A phenylalanine set in a helix, with a tyrosine one turn further along, gave this site its aromatic character. The target was the bacterial Tex-like protein N-terminal domain-containing protein, and the starting binder was a minibinder of 83 residues.

Target sequence: MTHATQIAHLLKVKETQVTAVIELLDHGNTIPFISRYRKEATGSLDEEQIRQIEEQLNKLRALDERRSTILESIASQEKLTPELKKAINAASTLTELEDLYLPYKPKRRTRAMIARERGLEPLAEFIWAVGEQANGRSNCRPLYK

Starting binder: DGPFLRLAKAWPDNFDSQARLARILLRIYRRLKEEGASKAIIFDIEKALNHVLQKMAEFLTPENPENERIFMELLKEFIRLQQ

The predicted pose of the binder on its target:
């Protein structure tokens, strides 16, 4: 089902009207310009109807973009099964997508990871090793241990 | 942005200059349509024409109705060529 079909059903307008609005928006036309000067193209949709179409289009495009990102991320981990792909493609909300993606999310960079990228990793490990041998810093452990 | 849209965004920001550019772009657009130019080139010049027409619309005032007449003429020609 296309974005135009979904939006037309939701907003109770004709699919041809939604398609015209989408094309005009994608060509860089502003909503006030469309409502005033392109009435024949849109079947005389008013500014609020055009704004609602834009809002729904943005939501649907963002959902598609997030779905594509999630699929790429899971595929790059070599964990994208046919069943998981089918579930991700069937998801109709951002919440459903994020719930399916949660087990596969990359971890946030930590201060230790940033220091390692800047060439400070050997210093961090030395400090931890000294703390492990010293009587006052026994709770310091190497990150990977 | 393709080359036509970049040109339109750099063009002098006043009604007369924008109207002159619109006439130039419409002549080029007509020839591109007649010659069967690629969808990418057609999309770029259509975006440029939309940009120019929207700039012209921003300059319309009740005190200068001739500008509205010129704008509507150019808009109607653009719509005709899109068909």
């Amino acid at each position: 089902m296309t974005h135009a079909t979904q939006i037309a059903h939701l907003l109770k307008v004709k699919e041809t009207q939604v398609t015209a609005v989408i094309e005009l928006l994608d060509h860089g036309n502003t909503i006030p310009f469309i409502s005033r000067y392109r009435k024949e193209a849109t079947g005389s949709l008013d500014e609020e109807q055009i704004r609602q179409i834009e809002e729904q289009l943005n939501k649907l495009r963002a959902l598609d973009e997030r779905r594509s990102t999630i699929l790429e991320s899971i595929a790059s981990q070599e964990k994208l099964t046919p069943e998981l792909k089918k579930a991700i493609n069937a998801a109709s909300t951002l919440t459903e997508l994020e719930d399916l993606y949660l087990p596969y999310k990359p971890k946030r960079r930590t201060r230790a990871m940033i220091a390692r990228e800047r060439g400070l990793e050997p210093l961090a490990e030395f400090i931890w090793a000294v703390g492990e041998q010293a009587n006052g810093r026994s709770n310091c452990r190497p990150l990977y241990k | 942005d393709g080359p036509f849209l970049r040109l339109a965004k750099a063009w002098p920001d006043n009604f007369d200059s924008q109207a002159r550019l619109a006439r130039i772009l419409l002549r080029i657009y007509r020839r591109l349509k007649e010659e069967g130019a690629s969808k990418a080139i057609i999309f770029d010049i259509e975006k440029a024409l939309n940009h120019v027409l929207q700039k012209m619309a921003e300059f319309l005032t009740p005190e200068n109705p001739e500008n509205e007449r010129i704008f509507m003429e150019l808009l109607k020609e653009f719509i005709r060529l899109q068909q």

Nothing here rests on a binding measurement; every structure and every effect was predicted.

On the target, the site ran from helical Asp26 and His27, through a loop of Gly28, Asn29 and Thr30, to helical Phe33, Tyr37 and Arg38. The binder's third helix met His27 with Phe43, Glu46 and Lys47, the loop with Asn50 and Gln54, and the aromatic pair with Ala57. Its fourth helix laid Phe71 against both target rings, Met72 and Leu75 against Tyr37, and Ile79 against Arg38. Each round made one or more replacements in the parent, meaning the best design up to that point.

Next to the parent, the F71A variant was predicted to bind the target far worse. The binder's Phe71 had rested against the target's Phe33 and Tyr37, and with alanine there the model found no reliable placement for the binder. A methyl group covers little of what a phenyl ring does, so the replacement probably left a gap beside the aromatic pair.

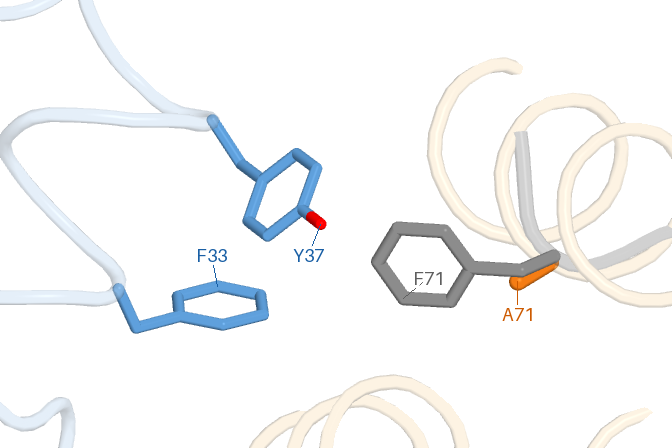
F71A laid onto the parent's pose near the target's Phe33 and Tyr37, with the old side chain gray, the new one orange and target residues blue. Only one of the repeated predictions is pictured each time, with dashes for its possible hydrogen bonds; only those that persist from model to model count as bonds in the text.

When Q54F was modeled, the complex was greatly destabilized. The binder's Gln54 had hydrogen-bonded to the backbone of the target's Gly28 and Thr30 and to the Thr30 side chain, while leaning on Asn29 and Phe33. Phenylalanine can make none of those hydrogen bonds and is bulkier, which may be why no dependable pose emerged.

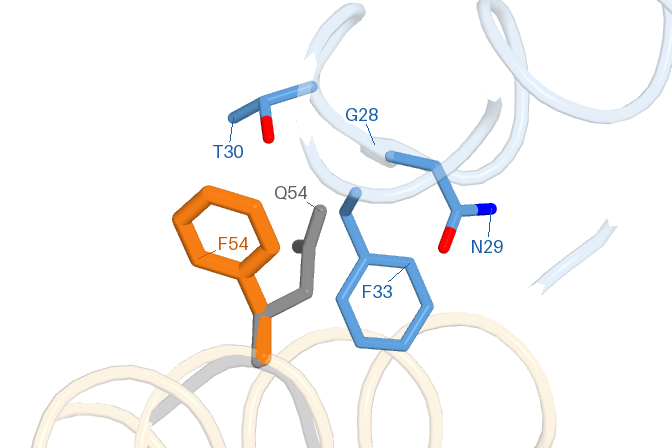
Q54F superimposed on the parent's pose, with the target's Gly28, Asn29, Thr30 and Phe33.

From what the model said, F71Y likely diminished binding severely. Tyrosine kept the ring that had touched the target's Phe33 and Tyr37, yet the binder's position became uncertain. The added hydroxyl may have lacked room or a polar partner. Together with the alanine result, this suggested a snug, nonpolar space suited to phenylalanine.

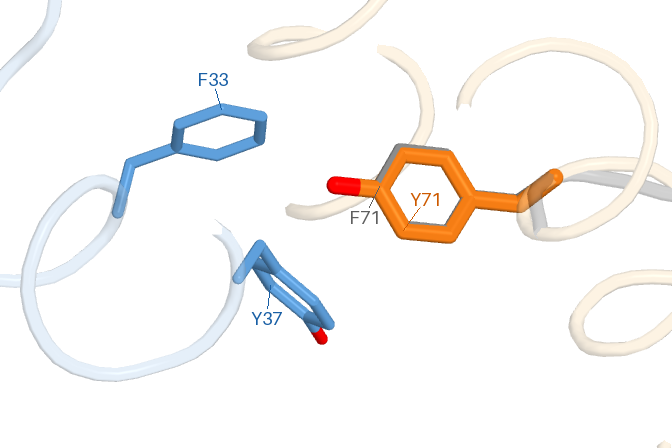
F71Y overlaid on the parent's pose beside the target's Phe33 and Tyr37.

The predicted effect of F43D/E46D/Q82Y on binding was strongly unfavorable. In the parent, Phe43 had lain against the target's His27, Glu46 had hydrogen-bonded to it, and Gln82 had only grazed Arg38. The variant traded a ring for a charge, shortened a hydrogen-bonding side chain and added bulk near the arginine. It gave no trustworthy pose, and the blame could not be divided among the replacements.

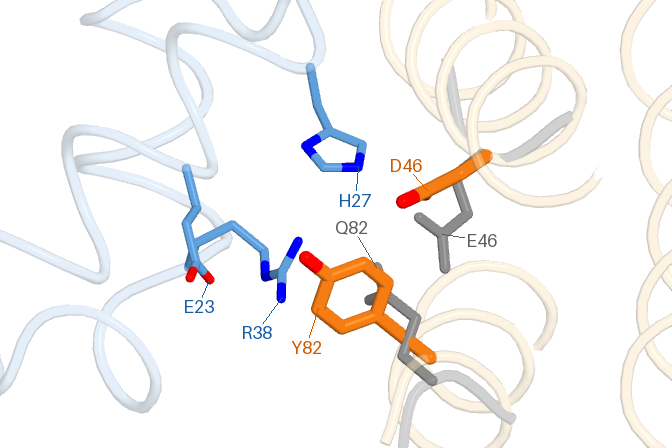
Q82Y and E46D placed on the parent's pose, with the target's Glu23, His27 and Arg38.

The L75I variant lost much of its predicted affinity. The binder's Leu75 had sat against the target's Tyr37, and with isoleucine the model could not settle on an arrangement. The two residues are equal in size, but isoleucine branches next to the backbone and is somewhat less comfortable in a helix, so shape was the probable issue.

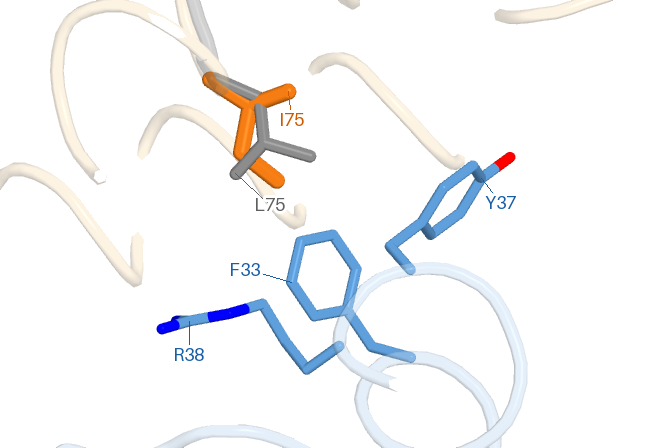
L75I set onto the parent's pose near the target's Phe33, Tyr37 and Arg38.

For N50S, computed affinity improved over the parent. The binder's Asn50 had pressed against the target's Asn29, whereas the smaller serine only brushed Asn29 and His27. Less direct contact does not readily explain a gain, although a short polar side chain may have eased crowding beside the loop. N50S was carried forward into the new parent.

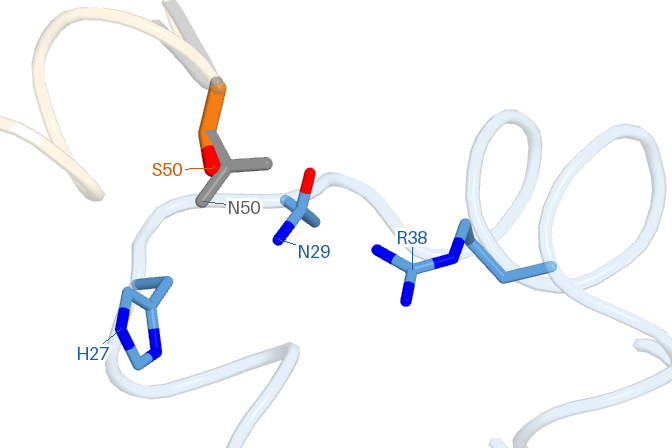
N50S with the target's His27, Asn29 and Arg38.

Compared with this parent, the L53F variant was expected to bind much more weakly. The binder's Leu53 had made only glancing contact with the target's Phe33. A larger, aromatic side chain could in principle reach further, but no convincing complex formed. The ring may not have been accommodated among the neighbors it had in this parent.

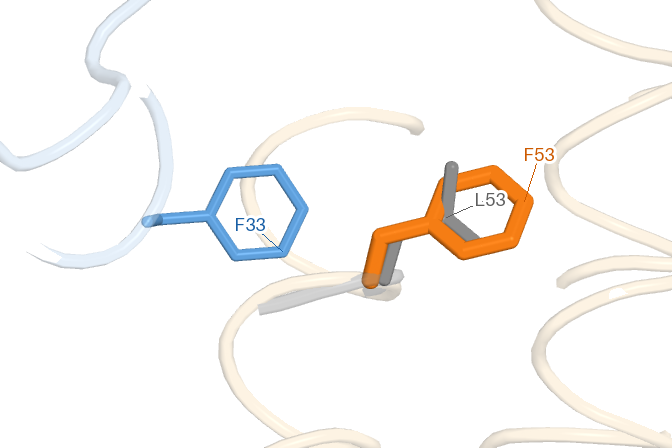
L53F laid onto the parent's pose next to the target's Phe33.

Modeling F43M/Q54E/F71I left the complex markedly destabilized. The replacements removed the binder's ring at the target's His27, put a charge in place of the amide that bonded to the loop, and removed the ring against Phe33 and Tyr37. With changes across the whole interface and no reliable pose, none could be singled out, though positions 54 and 71 had each already proved sensitive.

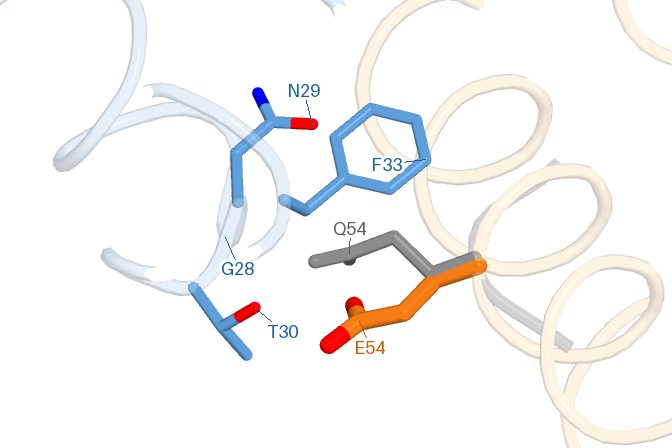
Q54E overlaid on the parent's pose, with the target's Gly28, Asn29, Thr30 and Phe33.

According to the model, L75I, now tried with Ser50 present, likely diminished binding. This time a pose was obtained, in which Ile75 touched the target's Phe33 as well as Tyr37, while the binder's Glu46 lost its packing against His27. The altered branching may have shifted how the binder sat, at a cost to the other end of the site. Leucine was preferred in both backgrounds.

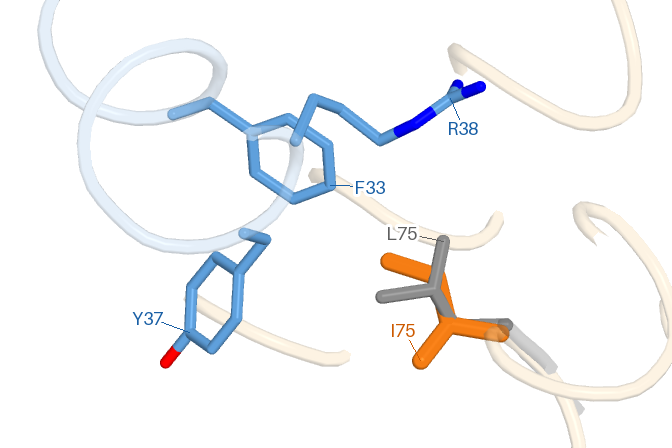
L75I with the target's Phe33, Tyr37 and Arg38.

The computed effect of F43I/Q54M/I79V was heavily unfavorable, and the binder's placement was left unresolved. Isoleucine replaced the ring against the target's His27, and valine shortened the side chain against Arg38. Methionine had roughly the length of Gln54 but lacked its amide for bonding to Gly28 and Thr30. That loss was a plausible cause, although it was not isolated.

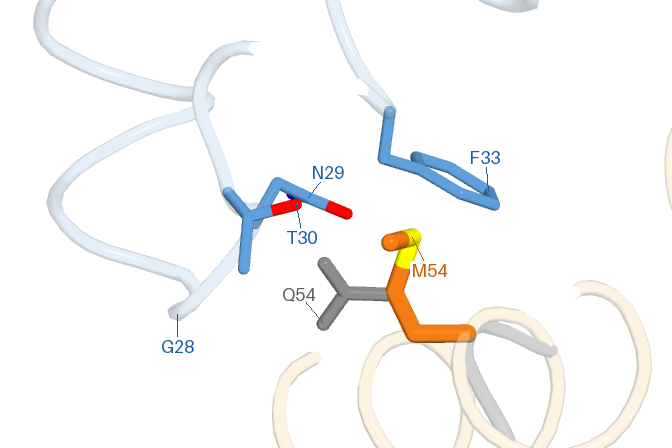
Q54M superimposed on the parent's pose, with the target's Gly28, Asn29, Thr30 and Phe33.

The Q54S variant suffered a large loss of predicted affinity, with no credible pose. Serine is polar, but it was probably too short to reach the target's loop and cover Phe33 as glutamine had. Its hydroxyl is also a poor substitute for an amide, which can donate and accept hydrogen bonds through separate atoms.

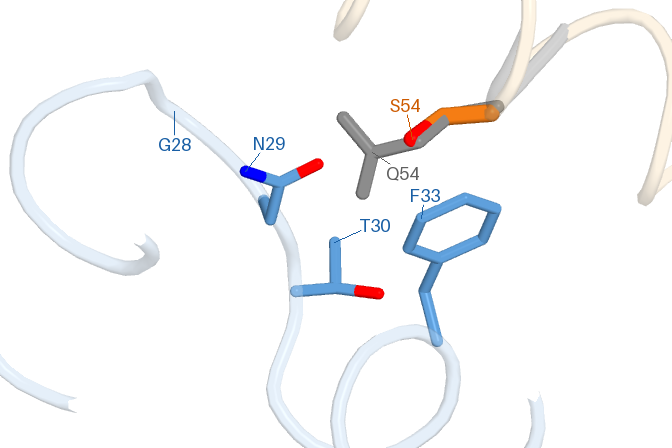
Q54S with the target's Gly28, Asn29, Thr30 and Phe33.

With F43Y, modeled affinity was diminished relative to the parent. The binder's Tyr43 lay against the target's His27 just as Phe43 had, so the contacts did not explain the decline. The hydroxyl gained no hydrogen bond to the target and may simply have cost something to remove from water.

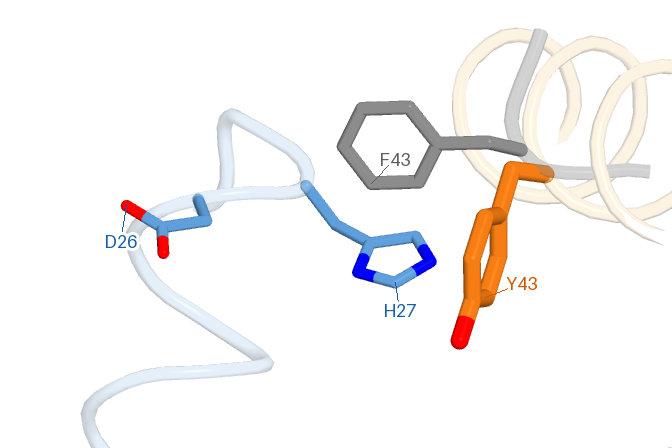
F43Y beside the target's Asp26 and His27.

Set against the parent, the Q82R variant was predicted to bind far less well. The binder's Gln82, which at the start had scarcely reached the target's Arg38, formed a hydrogen bond with it in this parent. Arginine put a positive charge opposite another positive charge, and repulsion was a reasonable explanation for the lack of a well-defined complex.

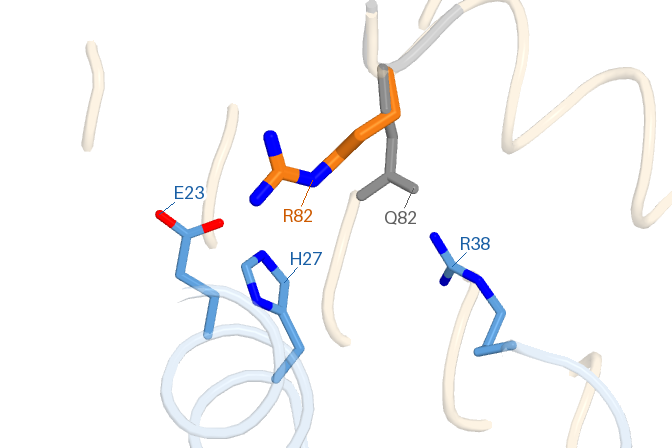
Q82R placed on the parent's pose, with the target's Glu23, His27 and Arg38.

When M72K was modeled, the complex was stabilized. The binder's Met72 had rested on the target's Tyr37, but Lys72 made no persistent contact with the target, so no new interaction accounted for the gain. The position may have been exposed enough to suit a charged, helix-friendly residue, and the methionine contact appeared dispensable. M72K joined N50S in the parent.

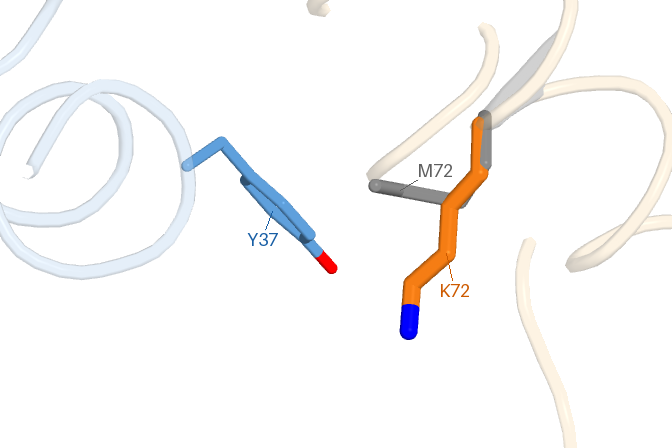
M72K near the target's Tyr37.

The model indicated that L53P likely weakened binding a great deal. Pro53 nevertheless packed against the target's Phe33, which Leu53 had only skimmed, and the binder's Ser50 gained packing on His27 and a hydrogen bond to Asn29. These contacts did not account for the result. Proline lacks the backbone NH that a helix needs, and strain in the third helix could have outweighed them.

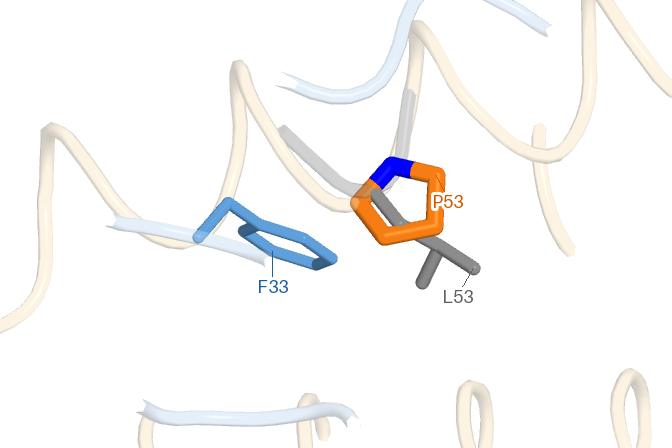
L53P next to the target's Phe33.

The predicted effect of Q54E, this time alone, was sharply unfavorable, and the model gave no firm pose. Glutamate nearly matches glutamine in shape, but it is charged and cannot normally donate a hydrogen bond. The loop's backbone carbonyls need a donor, so the result suggested that the amide chemistry of the binder's residue 54 mattered, beyond its size.

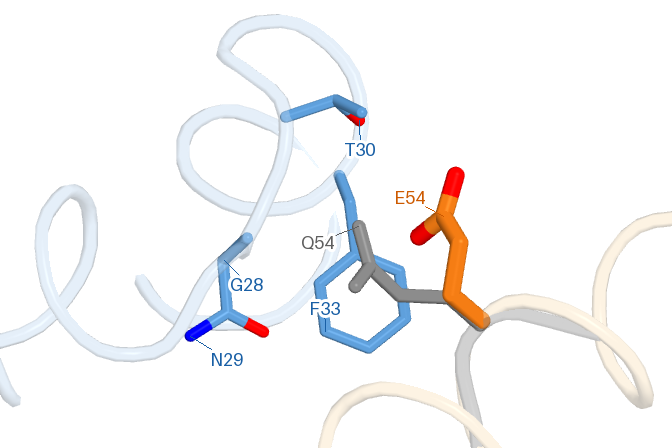
Q54E laid onto the parent's pose, with the target's Gly28, Asn29, Thr30 and Phe33.

The L53E variant gave up much of its computed affinity. The binder's Leu53 had touched the target's Phe33 only lightly, yet with glutamate the complex could not be placed with confidence. A carboxylate is a poor neighbor for a nonpolar ring, and leucine may also have supported the binder's own packing.

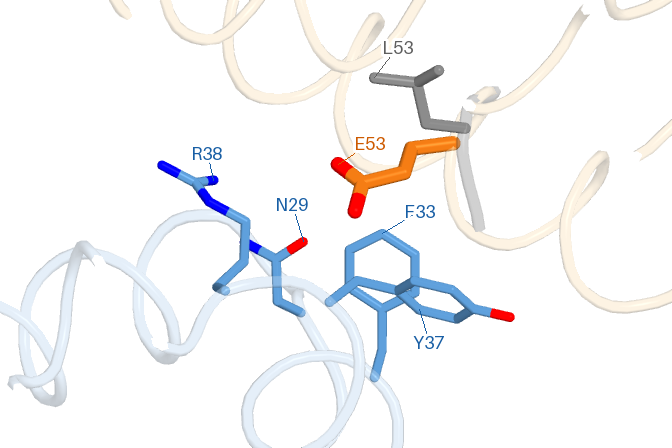
L53E overlaid on the parent's pose, with the target's Asn29, Phe33, Tyr37 and Arg38.

For Q54M/F71Y/L75I, predicted affinity fell far below the parent's, again without a dependable pose. The variant lost the amide that bonded to the target's loop and altered the binder's packing against Phe33 and Tyr37. F71Y and L75I had each been unfavorable alone, and combining them with Q54M brought no rescue.

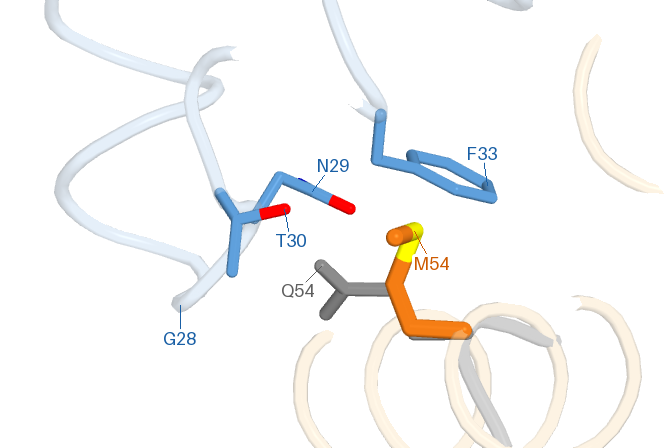
Q54M set onto the parent's pose, with the target's Gly28, Asn29, Thr30 and Phe33.

Next to the parent, the L53F/Q54N/Q82E variant was predicted to bind the target better, and it was kept. The binder's Phe53 packed against the target's Phe33, where leucine had made marginal contact. Asn54 no longer bonded to the Gly28 backbone, but it hydrogen-bonded to Asn29 and to both the side chain and backbone of Thr30, and stayed against Phe33. Glu82 turned the hydrogen bond with Arg38 into a salt bridge. Elsewhere in the binder, Ser50 gained packing on His27 and a hydrogen bond to Asn29, and Leu75 reached Phe33.

L53F had been strongly unfavorable alone, so its surroundings evidently mattered. The shorter Asn54 may have made room for the ring while preserving an amide at the loop, although Lys72 and Glu82 had also been absent from that earlier variant. No single replacement could be given the credit.

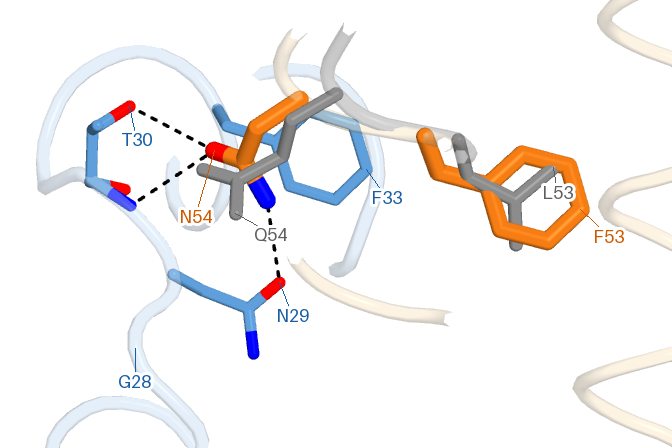
Q54N and L53F with the target's Gly28, Asn29, Thr30 and Phe33.

That variant was the best design overall. It carried N50S/L53F/Q54N/M72K/Q82E, had a confidently modeled interface, and was predicted to bind far better than the starting binder.

Final binder: DGPFLRLAKAWPDNFDSQARLARILLRIYRRLKEEGASKAIIFDIEKALSHVFNKMAEFLTPENPENERIFKELLKEFIRLEQ

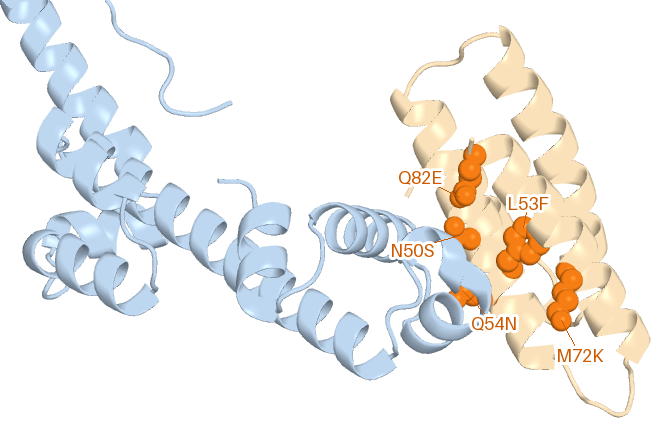
The whole final complex, with the target pale blue, the binder pale orange and the side chains that differ from the start as orange spheres.

The predictions favored a binder that covered the target's Phe33 and Tyr37 with closely fitted nonpolar side chains, notably phenylalanine at 71 and leucine at 75, with Ala57 alongside. Phenylalanine at 53 was favored only in the company of Asn54, Lys72 and Glu82. At the target's loop, they favored an amide at 54, either glutamine or, in the final combination, asparagine, and a small serine at 50. At His27, the best design kept Phe43, Glu46 and Lys47, though only the first was tested alone. At Arg38, it paired packing from Ile79 with a neutral-to-acidic change at 82, while position 72 did better as lysine than as a methionine touching Tyr37.

The predictions argued against a hydroxyl on the ring at 43 or 71, alanine at 71, isoleucine at 75, proline or glutamate at 53, and arginine at 82 facing the target's Arg38. Most consistently, they disfavored every variant that took the amide away from position 54.